Substitutions in a Minibinder Against a Four Helix Bundle Protein

The starting design is a helical minibinder of 64 residues that lays its first helix across the target, a four helix bundle protein. All structures and binding outcomes here are computed predictions, not measurements.

Target sequence: MEKIMKIKSYKDLNIWKRSIVVVKDIYKITKNFPKEEIYGLTSQLRKSAVSIPSNIAEGFARFYNKEYRKFLFISLGSCAELSTQIIIALRLGYLESKEADRLLNKIDEISKMTMSLIKRLNILSND

Starting design: NIEELRRMEIIIAEQDPEAAELIKKAIDSGNVDELKKEATKNVEPDLKKAIESIFDAIKEKKAQ

Backbone model:
């Protein structure tokens, strides 16, 4: 019973764990952004990054897999939004290409893993 | 219960895609016992119990 409860947390999902790492990375790199971006691109990047694990966790609490798929698609949307914002930051000279590439690769991996999970849902459900 | 099984299914689908495919095959076919044995081969104990629970639920549902 105790083991089953450990397995049932959204914290056991690799997409959640990896997205938390991305949030930490975004907060770290945006500390070096120009101060005029605090309420602009810095805020936007942080919001998009936090949305990814937030929607993974919120959807996990739902009763039906079709509801979870909706939240997972919202997380995918946030991945695309964050990726775009990173590219903008790179083009504005706020990030080096090596660091931007690392972040984009991590987000792409999360996106691919999330899409794979979406495809595999409903194994025991009639949704 | 069904909610517990759904949450186990999500974790299995994310962490062990091969087991998830075998679970799907068990739902679609009648080879529950054989597929259960294959899906639980070389799986760590915590995940193994979750996979076994899913297969047992499939077998029970098919018996109805």
């Amino acid at each position: 019973m105790e083991k089953i409860m450990k397995i049932k947390s959204y914290k056991d999902l690799n997409i959640w764990k990896r997205s938390i790492v991305v949030v930490k990375d975004i907060y770290k790199i945006t500390k070096n952004f120009p101060k005029e971006e605090i309420y602009g691109l810095t805020s936007q990047l942080r919001k998009s990054a936090v949305s990814i694990p937030s929607n993974i966790a919120e959807g996990f609490a739902r009763f039906y897999n079709k509801e979870y798929r909706k939240f997972l698609f919202i997380s995918l949307g946030s991945c695309a939004e964050l990726s775009t914002q990173i590219i903008i930051a790179l083009r504005l000279g706020y990030l080096e290409s090596k660091e931007a590439d690392r972040l984009l690769n991590k987000i792409d991996e999360i996106s691919k893993m999330t899409m794979s999970l979406i495809k595999r849902l409903n194994i025991l459900s009639n949704d | 219960n069904i909610e517990e099984l759904r949450r186990m299914e999500i974790i299995i689908a994310e962490q062990d895609p091969e087991a998830a495919e075998l679970i799907k095959k068990a739902i679609d076919s009648g080879n529950v016992d054989e597929l259960k044995k294959e899906a639980t081969k070389n799986v760590e104990p915590d995940l193994k119990k979750a996979i076994e629970s899913i297969f047992d639920a499939i077998k029970e549902k098919k018996a109805q």

Along binder helix 1, Arg6 hydrogen bonds to the target around Phe63, Ile10 nestles against target Phe60, Tyr68, Leu117 and Leu121, and Glu14 and Gln15 hydrogen bond to the target backbone from Asp12 to Ile15. Helix 2 meets target Arg120 and Ile123, while helix 4 reaches target Lys3, Ile7 and Leu124. Each step alters the current lead, the best design so far.

Q: Would the Pro17Ala, Ala50Met variant bind the target better or worse than the starting design?

A: Much better, by prediction, and it becomes the current lead. In helix 4, Ala50 rests on target Ile7, whereas the longer Met50 lies against target Lys8. In helix 2, Ala17 gives up most of proline's contact with target Arg120, but the binder shifts and its Ala13 gains a backbone hydrogen bond with that arginine. Either substitution could drive the gain.

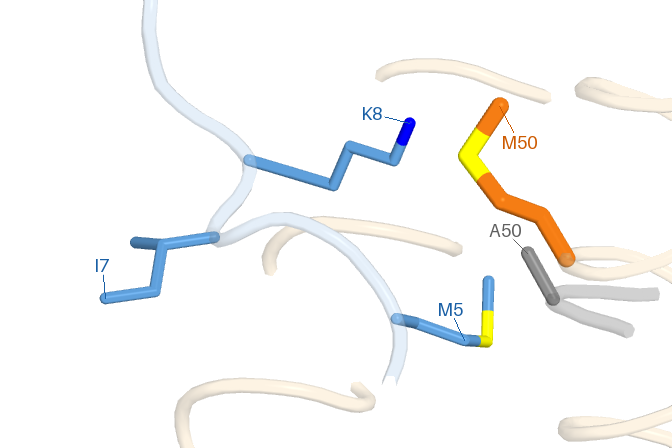
Ala50Met beside target Met5, Ile7 and Lys8, with the old side chain gray, the new one orange and target residues blue. Here and below, any dashes link polar atoms that lie close in one sampled model; the description keeps to bonds found in a majority of the models.

Q: Determine whether binding rises after Gln15Arg and Met50Leu.

A: No, predicted binding falls sharply. Arg15 keeps glutamine's hydrogen bond to the target Asp12 backbone but brings positive charge near target Lys17. Leu50 leaves target Lys8 and only grazes Ile7 as the binder moves. Repulsion and lost packing may both contribute.

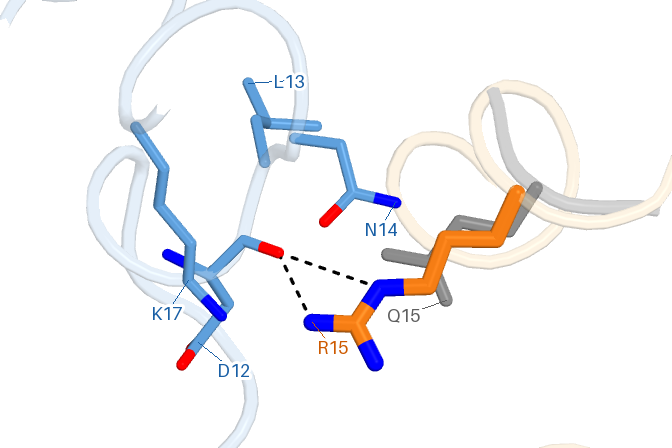
Gln15Arg near target Asp12, Asn14 and Lys17.

Q: Assess whether Ala13Lys with Glu14Thr damages binding to the target.

A: It does; predicted binding suffers badly, and the variant cannot be placed reliably. In the current lead, Glu14 hydrogen bonds to the backbone of target Asn14 and Ile15, which threonine is probably too short to reach. Ala13 sits against target Arg120, where lysine would meet a like charge.

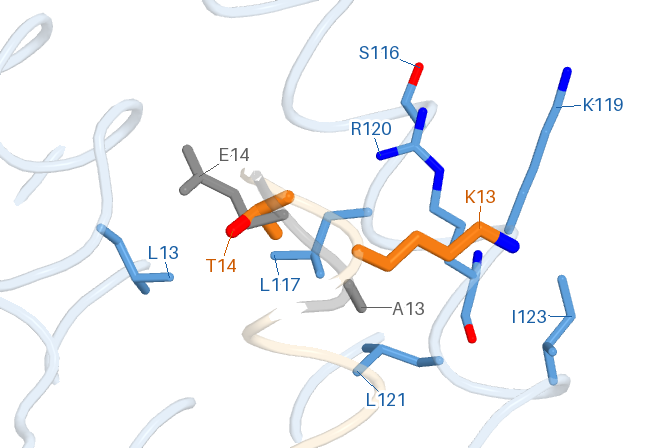
Ala13Lys and Glu14Thr overlaid on the earlier pose, near target Leu13, Leu117 and Arg120.

Q: Would the Arg7Gln, Met8Trp variant bind better or worse than the current lead?

A: Much worse in the model, with no dependable binding arrangement. Binder Arg7 lies along target Lys8 and Phe60, and the shorter glutamine may cover less of them. Binder Met8 only brushes target Lys8, and a bulky tryptophan might fit poorly there.

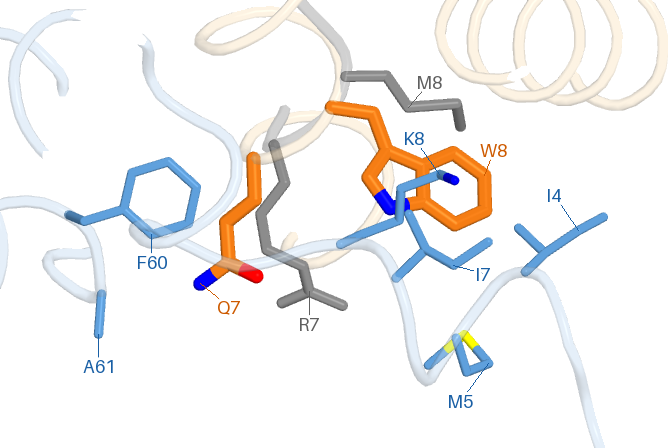
Arg7Gln and Met8Trp with target Ile7, Lys8 and Phe60.

Q: Determine whether binding rises after Glu4Ile and Asp46Met.

A: No, it is predicted to fall steeply, leaving the binder's position uncertain. Neither original residue holds a steady target contact in the current lead, so contacts do not explain this. Losing two negative charges near a lysine-rich stretch of the target is one possible cause.

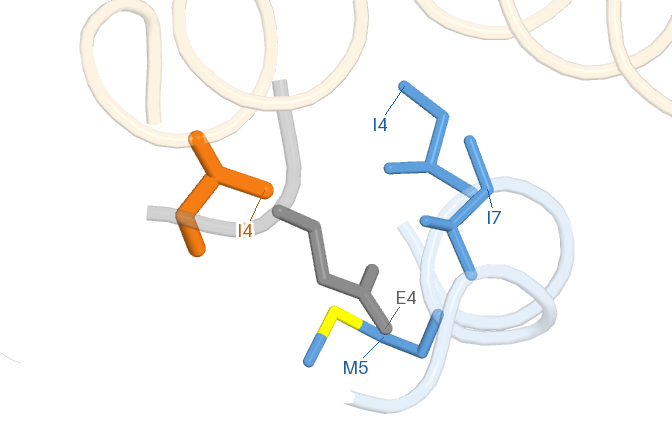
Glu4Ile with target Ile4, Met5 and Ile7.

Q: Assess whether Ile10Ala with Asp46Thr damages binding.

A: It does; modelled binding suffers greatly, and no clear placement emerges. Binder Ile10 presses against the rings of target Phe60 and Tyr68, and alanine would probably leave a hollow there. Binder Asp46 has no lasting contact, though its replacement may also matter.

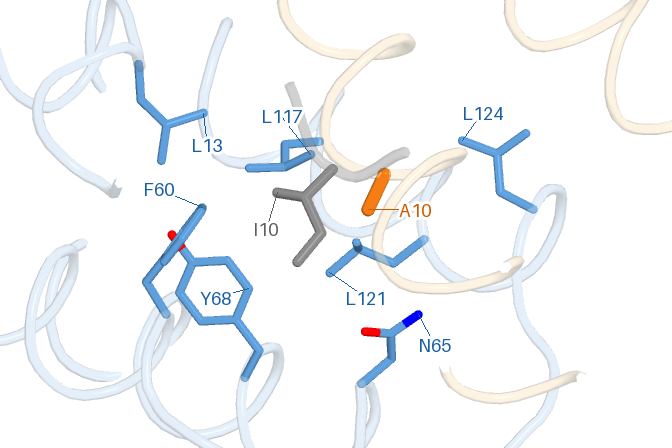
Ile10Ala overlaid on the earlier pose, among target Phe60, Tyr68 and Leu117.

Q: Would the Ile11His, Glu21Asp variant bind better or worse than the current lead?

A: Much worse, according to the prediction, which cannot settle how it docks. Binder Ile11 fits against target Lys8 and Asp12, and a flat, polar histidine may not reproduce that fit. Binder Glu21 only skims target Ile123, making it the less obvious suspect.

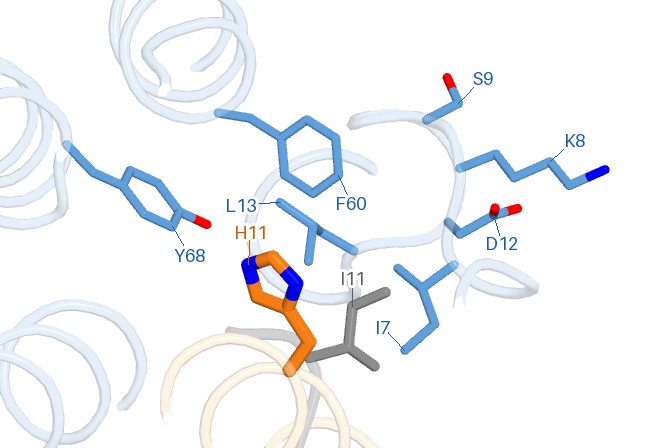
Ile11His with target Lys8, Asp12 and Phe60.

Q: Determine whether binding rises after Ile23Arg and Met50Arg.

A: No, computed binding falls a long way, and the geometry becomes unreliable. Arg50 would put positive charge where methionine leans on target Lys8. Binder Ile23 hardly reaches target Leu124, but a charge in its place could disturb the packing of the binder's own helices.

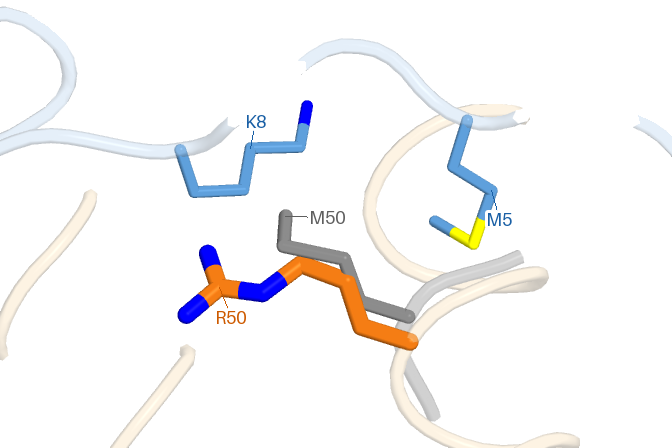
Met50Arg overlaid on the earlier pose, beside target Met5 and Lys8.

Q: Assess whether Glu3Gln with Ala13Leu damages binding.

A: It doesn't; predicted binding improves, and both substitutions join the current lead. Binder Leu13 keeps alanine's backbone hydrogen bond and packing with target Arg120 while extending to Leu121 and Leu124, a natural match for a nonpolar side chain. Gln3 settles onto target Phe63, which Glu3 only grazes, and binder Ile2 joins it. Either patch may supply the improvement.

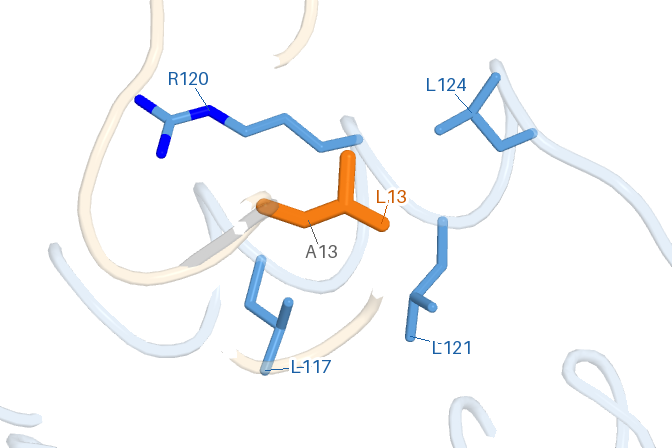
Ala13Leu among target Leu117, Arg120, Leu121 and Leu124.

Q: Would the Ala20Phe, Lys49Glu variant bind better or worse than the current lead?

A: Worse, by prediction. In helix 2, Ala20 scarcely meets target Arg120, whereas Phe20 covers Arg120, Ile123 and Leu124. In helix 4, Glu49 loses only lysine's faint touch on target Met5. These contacts do not account for the decline.

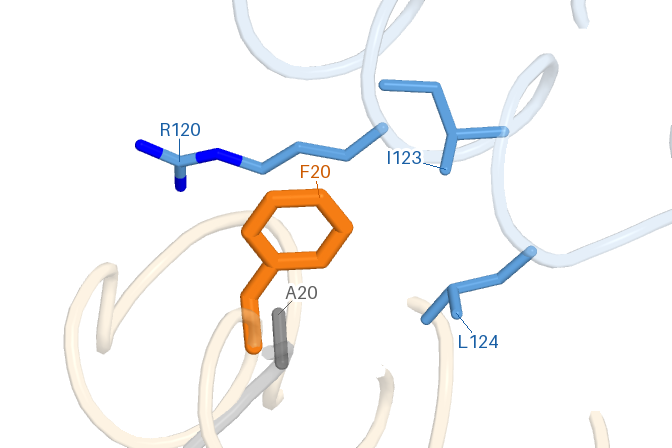
Ala20Phe beside target Arg120, Ile123 and Leu124.

Q: Determine whether binding rises after Gln15Asn and Asp46Asn.

A: No, it is expected to fall sharply. The shorter Asn15 trades a hydrogen bond to the target Asp12 backbone for one to target Asn14. Binder Asp46 forms a salt bridge with target Lys8 in the current lead, and neutral Asn46 loses it. Despite some new contacts elsewhere, binder Arg7 also leaves target Lys8, and binder Glu14 leaves target Leu117. Reach and charge both seem to matter.

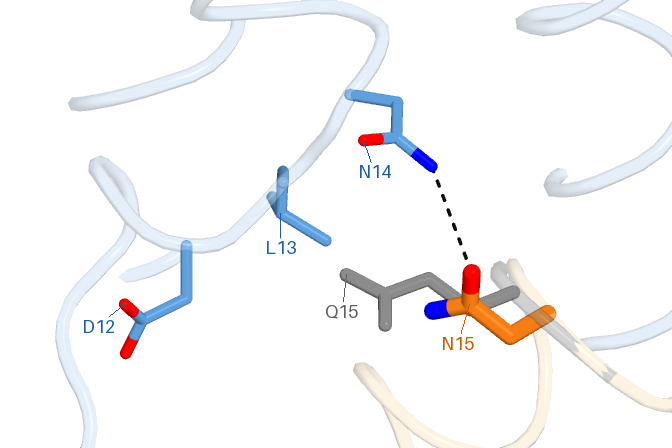
Gln15Asn near target Asp12, Leu13 and Asn14.

Q: Assess whether Arg7Trp with Ile11Asp damages binding.

A: It does; predicted binding suffers severely, with no trustworthy docking. Rigid tryptophan may not follow arginine's path along target Lys8 and Phe60. Asp11 would replace isoleucine's nonpolar packing with a negative charge next to target Asp12, probably an unfavorable pairing.

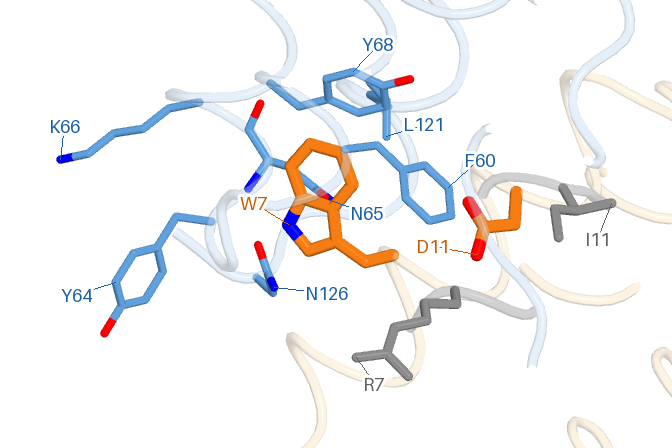
Arg7Trp and Ile11Asp overlaid on the earlier pose, with target Phe60, Asn65 and Tyr68.

Q: Would the Arg6Tyr, Met50Thr variant bind better or worse than the current lead?

A: Much worse in the model, and its placement is doubtful. Binder Arg6 hydrogen bonds to target Asn65 and the backbone of Arg62 and Phe63, a network that tyrosine's lone hydroxyl is unlikely to replace. Thr50 may also fall short of methionine's contact with target Lys8.

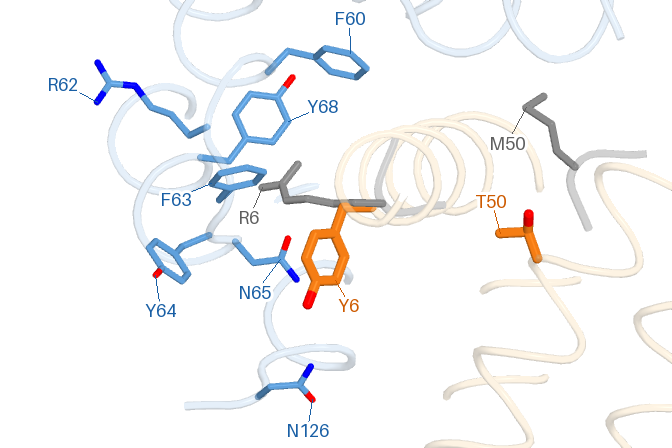
Arg6Tyr and Met50Thr, with target Arg62, Phe63 and Asn65.

Q: Determine whether binding rises after Glu9Leu and Ala20Phe.

A: Yes, predicted binding rises, and this variant becomes the current lead. Phe20 again spreads over target Arg120, Ile123 and Leu124, while Leu9 touches target Leu124 less than glutamate does. Binder Lys24 moves from target Ile123 to Leu124, and binder Gln3 gains a hydrogen bond to the target Phe63 backbone as binder Ile2 leaves that residue. Since Phe20 loses when paired with Lys49Glu, its partner evidently matters. Perhaps removing a charge beside this nonpolar patch helps.

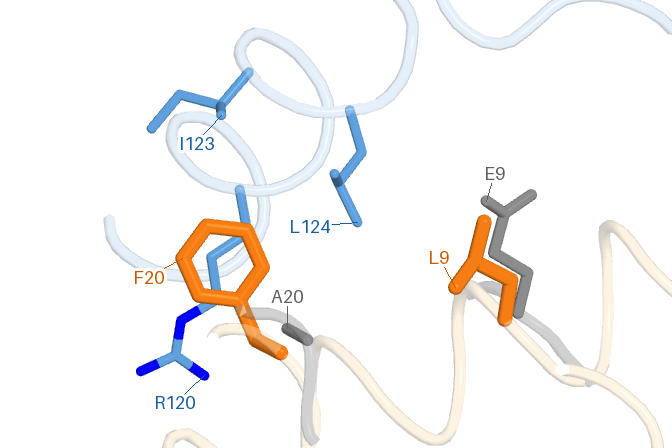
Glu9Leu and Ala20Phe near target Arg120, Ile123 and Leu124.

Q: Assess whether Lys24Leu with Lys49Glu damages binding.

A: It doesn't; predicted binding is about stable, and the current lead stays. Leu24 adds target Ile123 to lysine's contact with Leu124, and binder position 49 has no steady contact in either form. The extra packing may be worth little, or the two substitutions may offset each other.

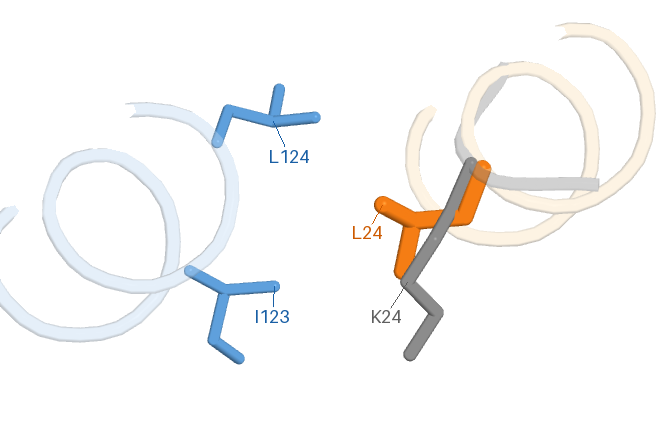
Lys24Leu beside target Ile123 and Leu124.

Q: Would the Arg6Phe, Leu9Asn variant bind better or worse than the current lead?

A: Much worse, by prediction, with no convincing position on the target. A phenylalanine side chain cannot make arginine's hydrogen bonds to target Arg62, Phe63 and Asn65. Binder Leu9 only brushes target Leu124, so losing Arg6 seems the likelier cause, although asparagine could also weaken helix 1.

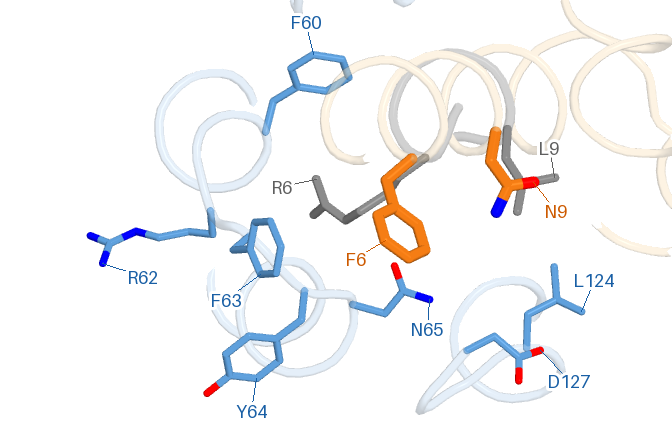
Arg6Phe and Leu9Asn with target Arg62, Phe63, Asn65 and Leu124.

Q: Determine whether binding rises after Asp16Leu and Met50Lys.

A: No, computed binding drops heavily, and the complex is poorly defined. Lys50 would set a like charge where methionine meets target Lys8. Binder Asp16 makes only glancing contact with target Arg120, but it lies in a loop whose shape leucine might change.

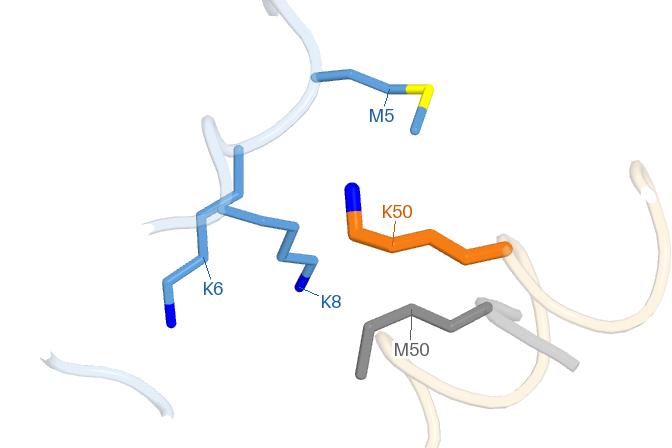
Met50Lys overlaid on the earlier pose, near target Met5, Lys6 and Lys8.

The best design overall carries Glu3Gln, Glu9Leu, Ala13Leu, Pro17Ala, Ala20Phe and Ala50Met. It is predicted to bind much better than the start, through a confidently modelled interface.

Final design: NIQELRRMLIIILEQDAEAFELIKKAIDSGNVDELKKEATKNVEPDLKKMIESIFDAIKEKKAQ

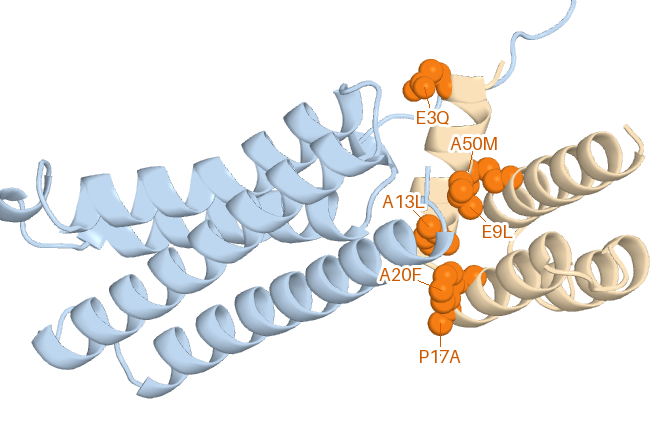
The final complex, with the target pale blue, the binder pale orange and side chains that differ from the start as orange spheres.

For this target, the predictions favor a first helix with a nonpolar center and hydrogen bonds at both ends. Binder Ile10 covers target Phe60, Tyr68 and Leu117, flanked by binder Arg7 and Ile11. Binder Gln3 and Arg6 bond to the target's Phe63 loop, while the long polar side chains of binder Glu14 and Gln15 reach the backbone at the other end. Larger hydrophobic residues at binder positions 13 and 20 suit the target surface from Arg120 to Leu124, and target Lys8 is met by the binder's flexible Met50 and acidic Asp46.

The predictions disfavor aromatics at binder position 6, shorter side chains at 10, 14 or 15, polar ones at 11, replacement of Arg7, Asp46 or Met50, and like charges near target Lys8, Asp12, Lys17 or Arg120. Because every step changes two residues, each preference remains an inference.